# Substitutions in an antibody Fv against superoxide dismutase

The target is superoxide dismutase from Pseudomonadota.

Target sequence: MRILCLDIPAPGASLEKYAPHLNAEALHAWGLYKSGFIRDIYFRQDRPGVAIFLECDSVDEAMSVMAEFPLAKAGLLSFECIPLGSFINWENLFAAEFKNKE

Starting Fv, numbered sequentially along each chain: VH: QVQLLESGGKLVKPGGSLRLSCAASGFKFRVTPMIWIRQAPGKGLEWISYISAIGVLQIYADSLMGRFTISRDNAKNSLYLQMNSLRTEDTAVYYCARLKLIKQEGKPNALAIDHWGQGTLVTVSS VL: DIVMTQSPLSLPVTPGEPASISCRSSQSLVGFNGNDMLEWYLQKPGQSPQLLIYLASNRFSGVPDRFSGSGSGTDFTLKISRVEAEDAGVYYCMQDELGRFTFGGGTKVEIK

This is the structural model for those sequences.
Amino acid sequence: MRILCLDIPAPGASLEKYAPHLNAEALHAWGLYKSGFIRDIYFRQDRPGVAIFLECDSVDEAMSVMAEFPLAKAGLLSFECIPLGSFINWENLFAAEFKNKE
Amino acid sequence: QVQLLESGGKLVKPGGSLRLSCAASGFKFRVTPMIWIRQAPGKGLEWISYISAIGVLQIYADSLMGRFTISRDNAKNSLYLQMNSLRTEDTAVYYCARLKLIKQEGKPNALAIDHWGQGTLVTVSS
Amino acid sequence: DIVMTQSPLSLPVTPGEPASISCRSSQSLVGFNGNDMLEWYLQKPGQSPQLLIYLASNRFSGVPDRFSGSGSGTDFTLKISRVEAEDAGVYYCMQDELGRFTFGGGTKVEIK
């Protein structure tokens, strides 16, 4: 299942507070990427933050691997993990009214 | 049900080597960080090593770095501890344990040790 | 390294009476979000340890109400409001420094 994970910085968190953790943060992200858990990872352009697309079996599994990030362990941020499904409205293009033209 | 089963503990002579195994079942091993902890006879608990779920990060207690190596095989649901240059003070019961993300309603989330194996005894003696 | 100091080392208790165990760390255990990275474990005779309290004050699922954790920063306390026979064993505090752990020396609770 595809899962979108978005960071939620703790109140008062800053780049200065993040800095000691960033090398280990990147190492964990690399491990998840190499293993196939992370399918895509992006910096947000509307504000500081990340958008991470995971492929795994459940939200609980996503939360488990995301909790290992050094920034999460230090309490500097948490993650919101959102399960995603297919855009089922594409099925409307195959409704009987598209097939039954006179 | 969660199970952690350590094996490989035996009597070895000082300077010897030994590899411990921990077989995991009943949970998704590949998303779970793992640790080794030991307890010398009549003594307290001592943390040995940590390995991340994906295996890219390994952390060792300072006094043991260089002699012990933690590893995992996620395809086999197995955790390992390679112990080299063994000393009499390494005599202990060795536990494997998992770090689970604890999620309880109304409480903060945390990674914590929620399950321990039964342990395997390593004796280092002449 | 963070040093964890427990007191007392031994605590004989009459059933039904309260018990209190102290744990002190050499450094503050508070994370940025205000949560203290401290856990309490019980090792009953002949058994592997079991989790009682996480983040200093949160009772793990299935742990009886008589157990409570308190404290912050460097000073922490585990309380048992009414000790029962099955509470006998050695209690350990533990800190978690980003995957680097330290246990206290343990407090042996004995039922008189």

All structures and binding changes here come from a computer model's assessment of each variant's interface, and none has been measured.

1. What does VH L111F do in CDR-H3? Prediction: it stabilizes the complex. Phenylalanine rests against the same helical target residues as leucine, A67 and E68, and the backbone of VH V31 gains a hydrogen bond to target S64. The broad ring probably covers this stretch of helix more fully. This mutant becomes the reference.

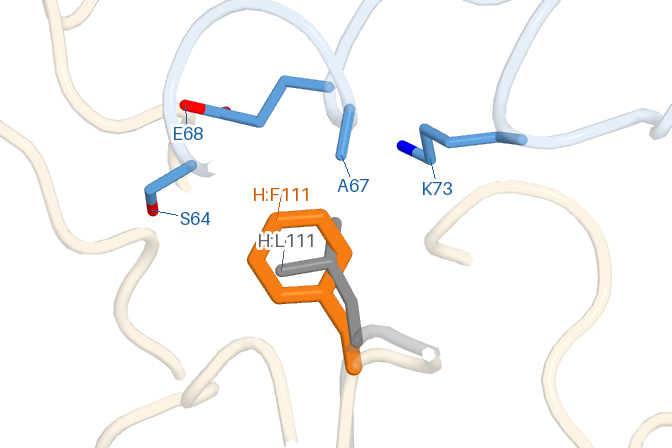
VH L111F near target S64, A67, E68 and K73, with the old side chain gray, the new one orange and the target's residues blue. Here and below, any dashes link polar atoms that lie close in one sampled model; the description keeps to bonds found in a majority of the models.

2. How does VH A53I fare in CDR-H2? Prediction: binding is weaker. Isoleucine keeps alanine's backbone hydrogen bond to target E68 and adds contact with L32, V65 and E68. However, VH R30 loses its salt bridges to target D57 and E61, and VH V31 loses its bond to S64. The extra bulk may push CDR-H1 out of place, so the reference keeps alanine.

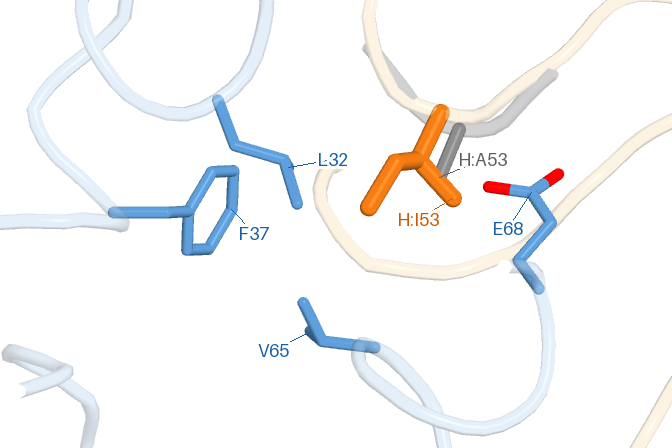
VH A53I beside target L32, F37, V65 and E68.

3. What follows from VH K103S in CDR-H3? Prediction: binding is about the same. Lysine forms a salt bridge with target D60 and lies against M63, whereas serine makes no lasting contact. The ion pair seems to add little, perhaps because water competes for both charges. The reference is unchanged.

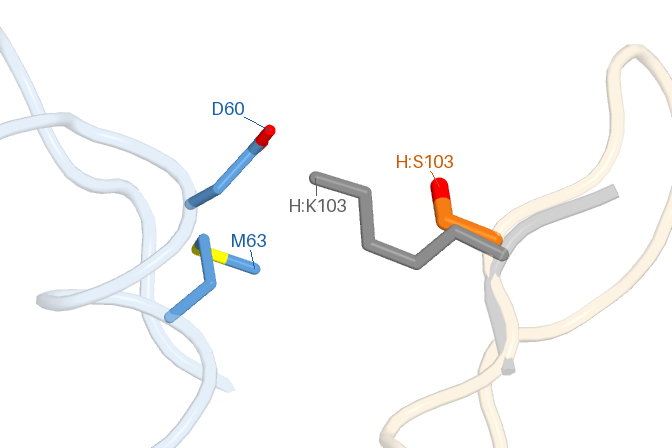
VH K103S with target D60 and M63.

4. What happens when VH L101S, VL F32S and VL G99A are combined? Prediction: the complex is greatly destabilized, and the Fv cannot be placed reliably on the target. In the reference, VH L101 touches target M63 and A67, VL F32 spreads over a patch that includes A13, K17 and L76, and VL G99 grazes K73. Losing hydrophobic surface in both chains is a plausible cause, but no single substitution can be blamed. None is kept.

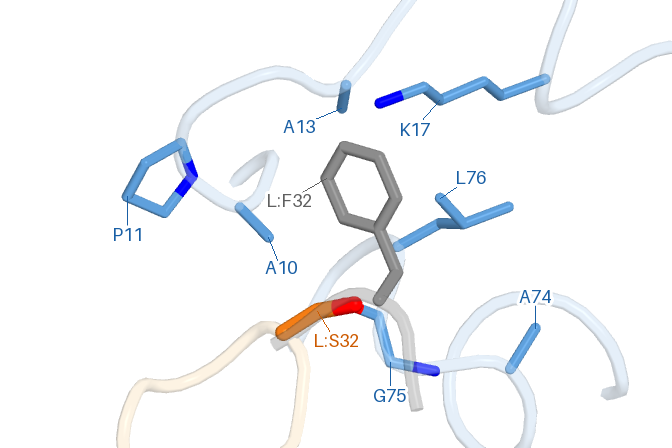
VL F32S, one of this mutant's substitutions, near target A10, A13, K17, A74 and L76.

5. How does the complex respond to VH L99Y in CDR-H3? Prediction: binding weakens. Neither leucine nor tyrosine makes sustained contact with the target, yet VH V31 and VL F32 lose their backbone hydrogen bonds to target S64 and A74, and VH V56 leaves G31. The effect looks indirect, with the larger ring perhaps shifting the surrounding loops. Leucine stays.

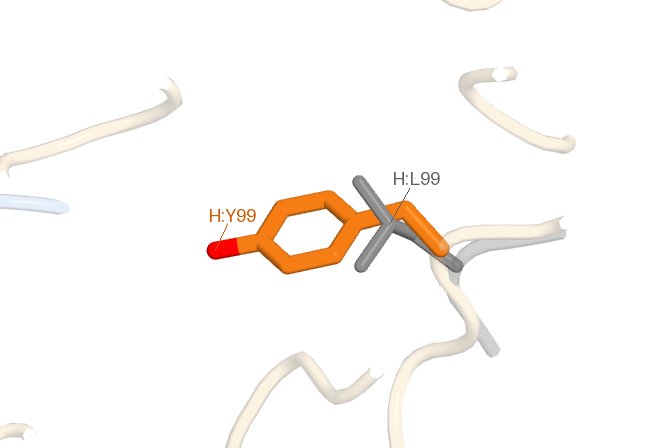
VH L99Y, with no target residue close enough to be drawn.

6. What is the effect of VH V56Q in CDR-H2? Prediction: the stability of the complex hardly changes. Valine sits against target L27 and G31, while glutamine touches L27 and hydrogen bonds to its backbone. Elsewhere, the salt bridge from VH R30 to target E61 and the backbone bond from VL F32 to A74 disappear. Gains and losses may cancel, and the reference retains valine.

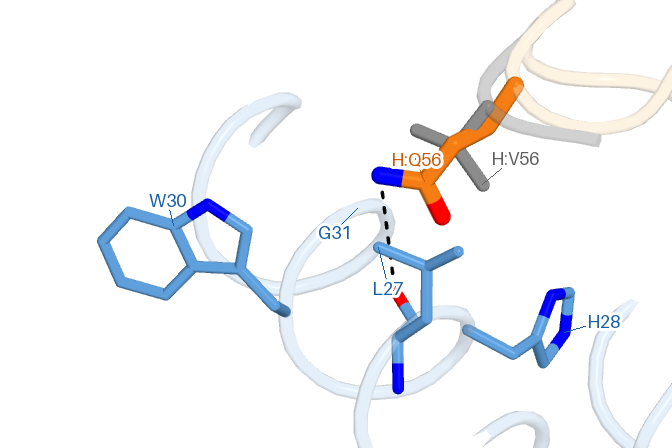
VH V56Q alongside target L27, H28, W30 and G31.

7. Where does VH L101I in CDR-H3 leave the design? Prediction: binding is far weaker, with no dependable bound arrangement. Leucine lies against M63 and A67 on a target helix. Isoleucine is the same size and similarly hydrophobic, but it branches closer to the backbone, which may spoil the fit or bend the loop. Shape appears to matter here, and leucine remains.

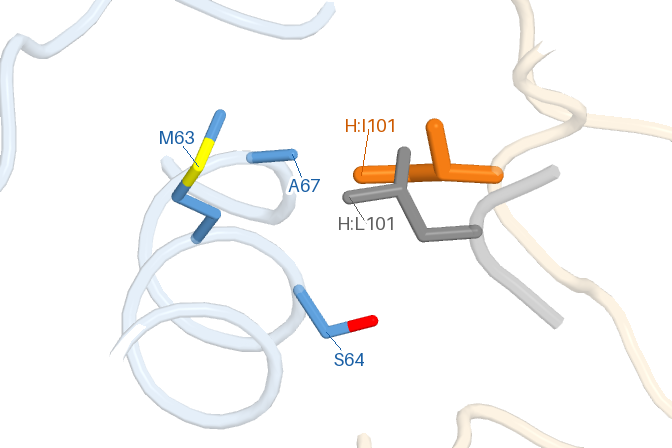
VH L101I near target M63, S64 and A67.

8. What about VH F111N in CDR-H3? Prediction: it severely destabilizes the complex, and the model finds no convincing way to dock the Fv. A small polar amide probably cannot replace the ring's nonpolar contact with target A67 and E68. Together with the gain from leucine to phenylalanine, this suggests a need for a large hydrophobic side chain. The reference keeps F111.

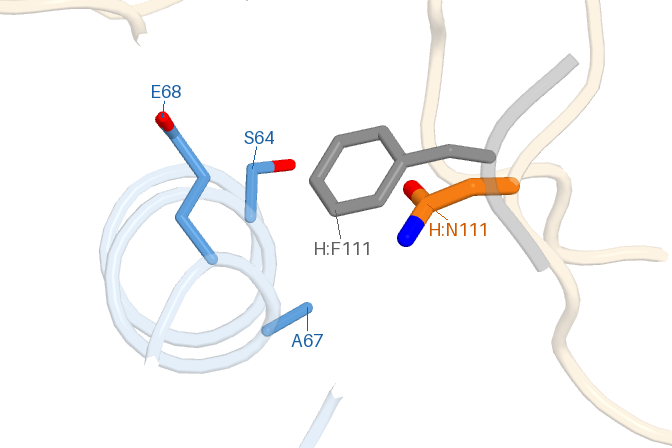
VH F111N next to target S64, A67 and E68.

9. What does VH I54L bring to CDR-H2? Prediction: binding is essentially unchanged. Isoleucine meets target H28, G31, L32 and F37, and leucine keeps only L32 and F37. Nearby, VH V56 picks up target H28 and L32, while VH L101 gains S64 and VH K28 and R30 lose some contacts. Neighboring side chains seem able to share this largely hydrophobic patch. Isoleucine is retained.

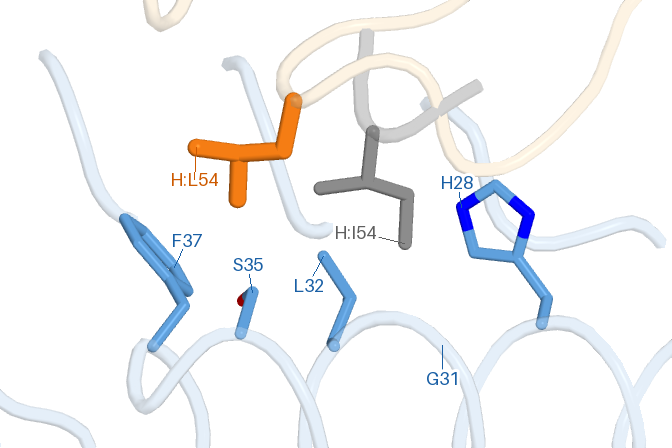
VH I54L among target H28, G31, L32, S35 and F37.

10. How does VL F32T play out in CDR-L1? Prediction: the complex is less stable. Phenylalanine reaches target A10, G12, A13, K17, G75 and L76, and forms a backbone-to-backbone hydrogen bond with A74. Threonine touches L76 and bonds to the A74 backbone through its side chain instead. VH R30 also loses target D57, and VH V56 loses G31. A polar, branched residue may seat this loop differently, and it is not adopted.

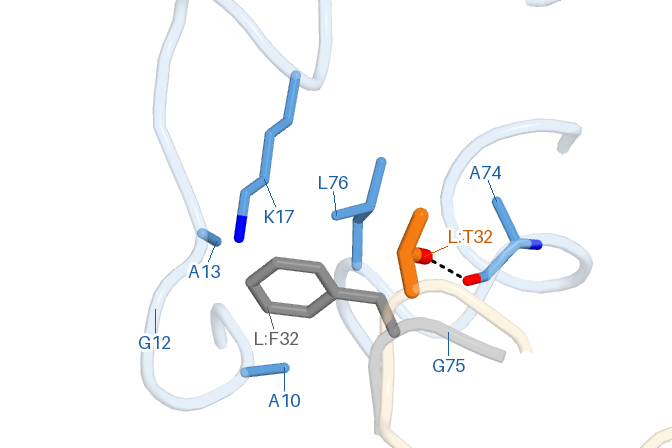
VL F32T with target A10, G12, A13, K17, A74, G75 and L76.

11. What comes of VL G99N in CDR-L3? Prediction: binding is stronger. Glycine only brushes target K73, whereas asparagine rests against it and forms a hydrogen bond. K73 also gains a salt bridge with VL D96 while giving up its bond to VH Y50, and VH L57 now touches target L27. The neutral amide probably helps hold the lysine near the aspartate. This mutant is the new reference.

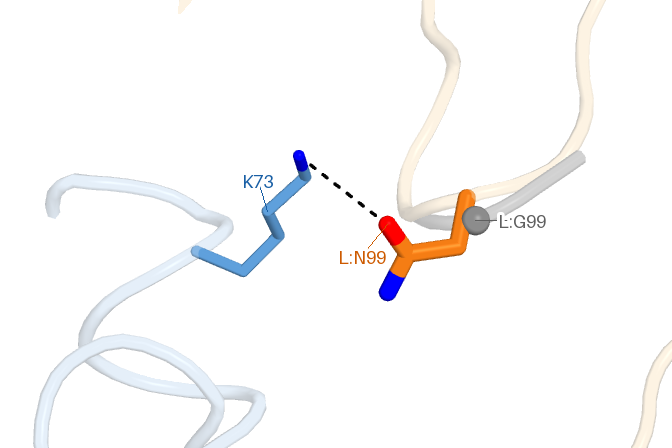
VL G99N and target K73.

12. What do VH R30N, S52L and L57Y do together? Prediction: they destabilize the complex sharply, leaving no trustworthy binding mode. In the reference, VH R30 in CDR-H1 leans on target F37, while in CDR-H2, S52 skims target E68 and L57 meets target L27. Larger side chains could crowd CDR-H2, and losing the arginine's charge could also matter, but these effects cannot be separated. All are discarded.

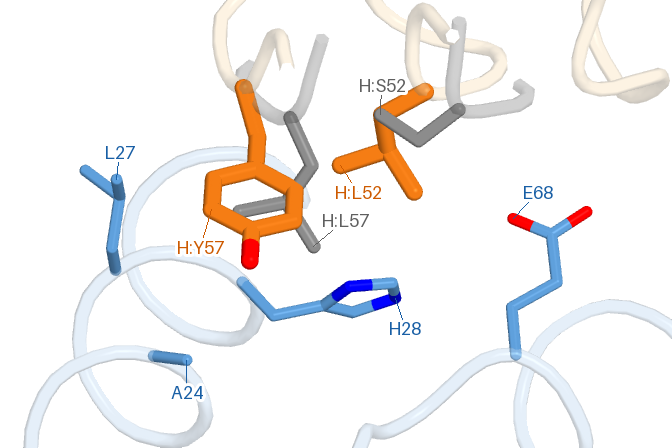
VH L57Y and S52L near target A24, L27, H28 and E68.

13. How does the combination of VH S52H, VL F32Q and VL L98R turn out? Prediction: binding is much weaker, and the Fv's position on the target becomes uncertain. Histidine adds bulk near target E68, and glutamine replaces the ring near K17 and L76. Arginine puts a positive charge where VL L98 touches target K73 and A74, so repulsion from the lysine is possible, though no substitution is tested alone. The reference stands.

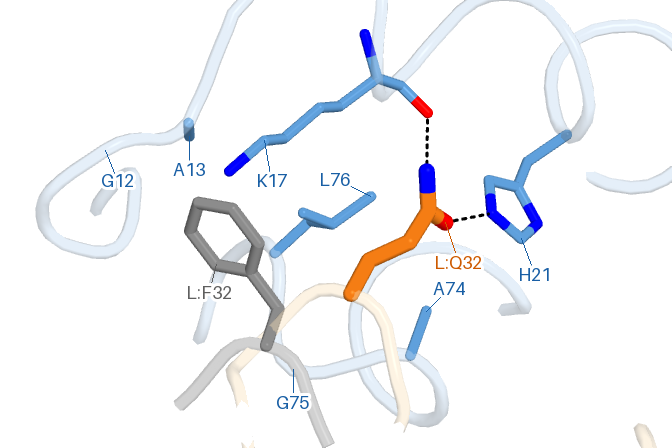
VL F32Q, one substitution in this mutant, near target A13, K17, H21, A74 and L76.

14. What does VL F32A mean for the interface? Prediction: there is little change in binding. Alanine gives up the ring's contacts with target A10, G12, A13 and K17, but still touches G75 and L76 and keeps the backbone-to-backbone bond with A74. The ring therefore looks dispensable, and threonine's weaker predicted binding is unlikely to reflect size alone. Phenylalanine stays in the reference.

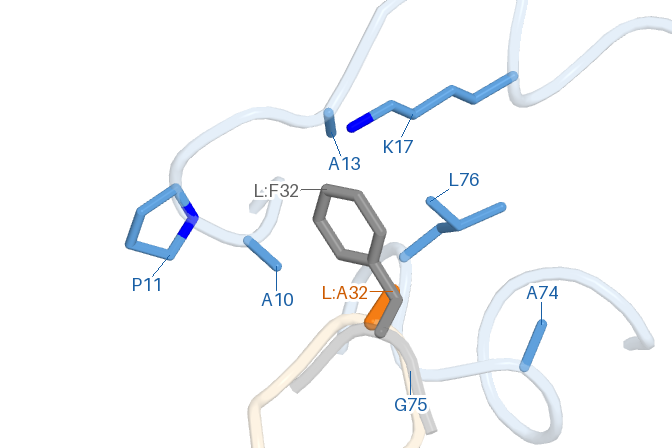
VL F32A beside target A10, A13, K17, A74, G75 and L76.

15. What results from VH V31A and A53S together with VL L98M? Prediction: the set stabilizes the complex. In CDR-H1, VH A31 drops valine's contacts with target F37 and V65 but keeps E61 and the backbone bond to S64. VH S53 adds a side-chain hydrogen bond to target E68, which loses its bond to VH Y50. VL M98 extends leucine's contact with target K73 and A74 to P70, and VH K28 settles against target D57. The hydroxyl and the flexible methionine may both help, but the credit belongs to the group, which is carried into the reference.

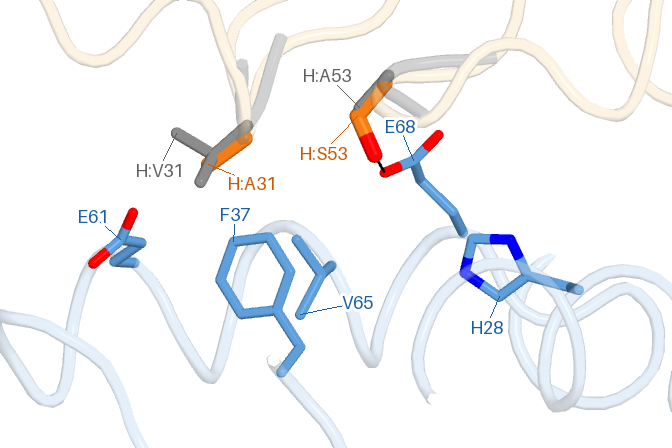
VH V31A and A53S with target H28, F37, E61, V65 and E68.

16. How does VL N99K affect CDR-L3? Prediction: the complex is destabilized. Lysine still touches target K73 but lacks asparagine's hydrogen bond, and the salt bridge from VL D96 to K73 disappears. Although VH F111 gains target S64, VH L57 loses L27 and VL F32 loses its backbone bond to A74. Repulsion between the lysines is a likely cause, and asparagine is kept.

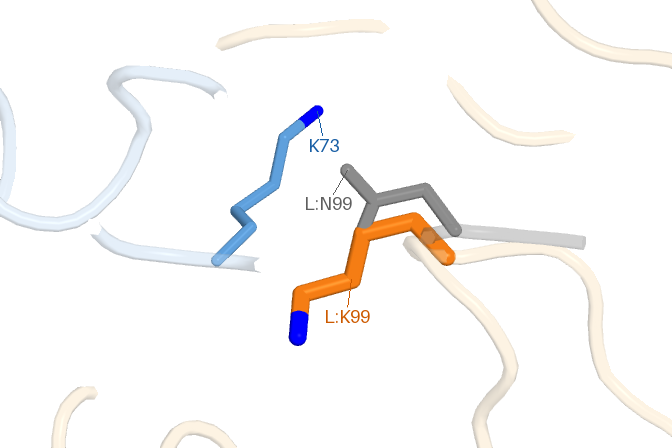
VL N99K next to target K73.

17. And what of VL F32Y in CDR-L1? Prediction: binding holds roughly level. Tyrosine touches target K17, A74 and L76 and preserves the backbone-to-backbone bond with A74, while losing phenylalanine's contacts with A10, G12, A13 and G75. As with alanine, this suggests that how the loop sits matters more than how much surface the side chain covers. The reference does not change.

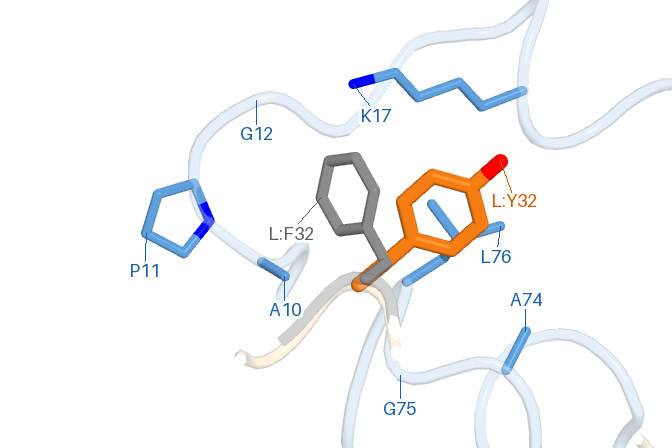
VL F32Y near target A10, G12, K17, A74, G75 and L76.

18. What happens with VH P33Y, Y50R and L57F combined? Prediction: binding is far weaker, and no credible complex emerges. In the reference, VH P33 in CDR-H1 rests on target E68, VH Y50 lightly touches the same residue, and VH L57 contacts target L27. Replacing the rigid proline, adding a positive charge near target K73 or enlarging position 57 could each interfere, and the contacts cannot say which does. None is carried forward.

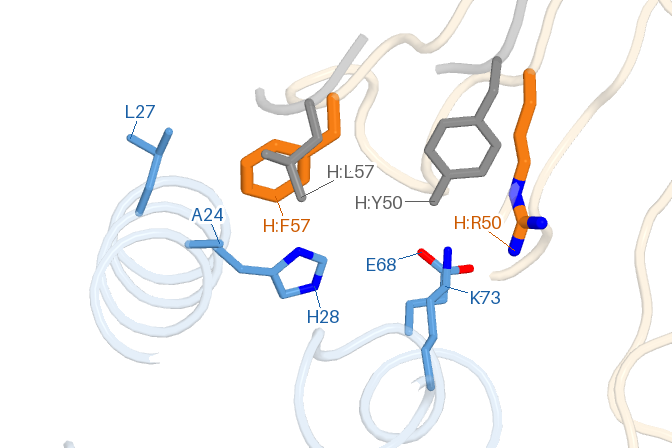
VH L57F and Y50R near target A24, L27, H28, E68 and K73.

The best design overall is mutant 15, which carries VH V31A, A53S and L111F with VL L98M and G99N. Its predicted binding is far stronger than that of the starting Fv, and its interface is modelled with confidence.

Final sequence: VH: QVQLLESGGKLVKPGGSLRLSCAASGFKFRATPMIWIRQAPGKGLEWISYISSIGVLQIYADSLMGRFTISRDNAKNSLYLQMNSLRTEDTAVYYCARLKLIKQEGKPNAFAIDHWGQGTLVTVSS VL: DIVMTQSPLSLPVTPGEPASISCRSSQSLVGFNGNDMLEWYLQKPGQSPQLLIYLASNRFSGVPDRFSGSGSGTDFTLKISRVEAEDAGVYYCMQDEMNRFTFGGGTKVEIK

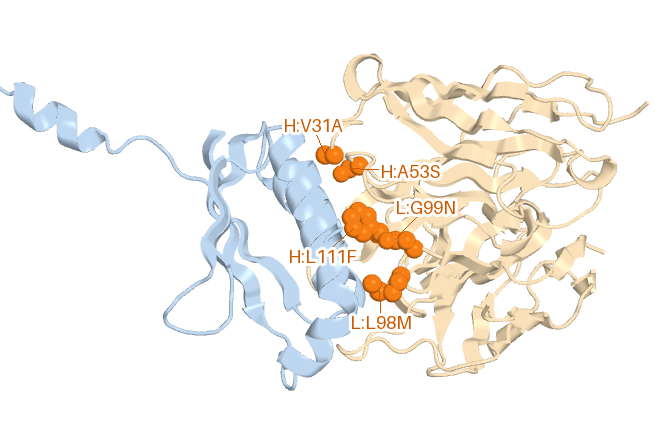
The whole final complex, with the target pale blue, the binder pale orange and the side chains that differ from the start as orange spheres.

Against this target, the predictions favor well-fitted hydrophobic side chains on the helical surface at M63, A67 and E68: leucine at VH 101 and phenylalanine at VH 111. Beside target K73, they favor a neutral hydrogen-bonding partner, asparagine at VL 99, with VL D96 supplying the opposite charge. Small residues at VH 31 and 53 and methionine at VL 98 are favored as a set.

Other positions look more forgiving. VH 54 accepts isoleucine or leucine against target L32 and F37, VH 56 accepts valine or glutamine, and VH 103 can do without its salt bridge. VL 32 tolerates phenylalanine, tyrosine or alanine, all of which keep the backbone-to-backbone bond with target A74.

The predictions argue against isoleucine at VH 53 or 101, asparagine at VH 111, tyrosine at VH 99, threonine at VL 32, and a positive charge at VL 99, next to the target's own lysine.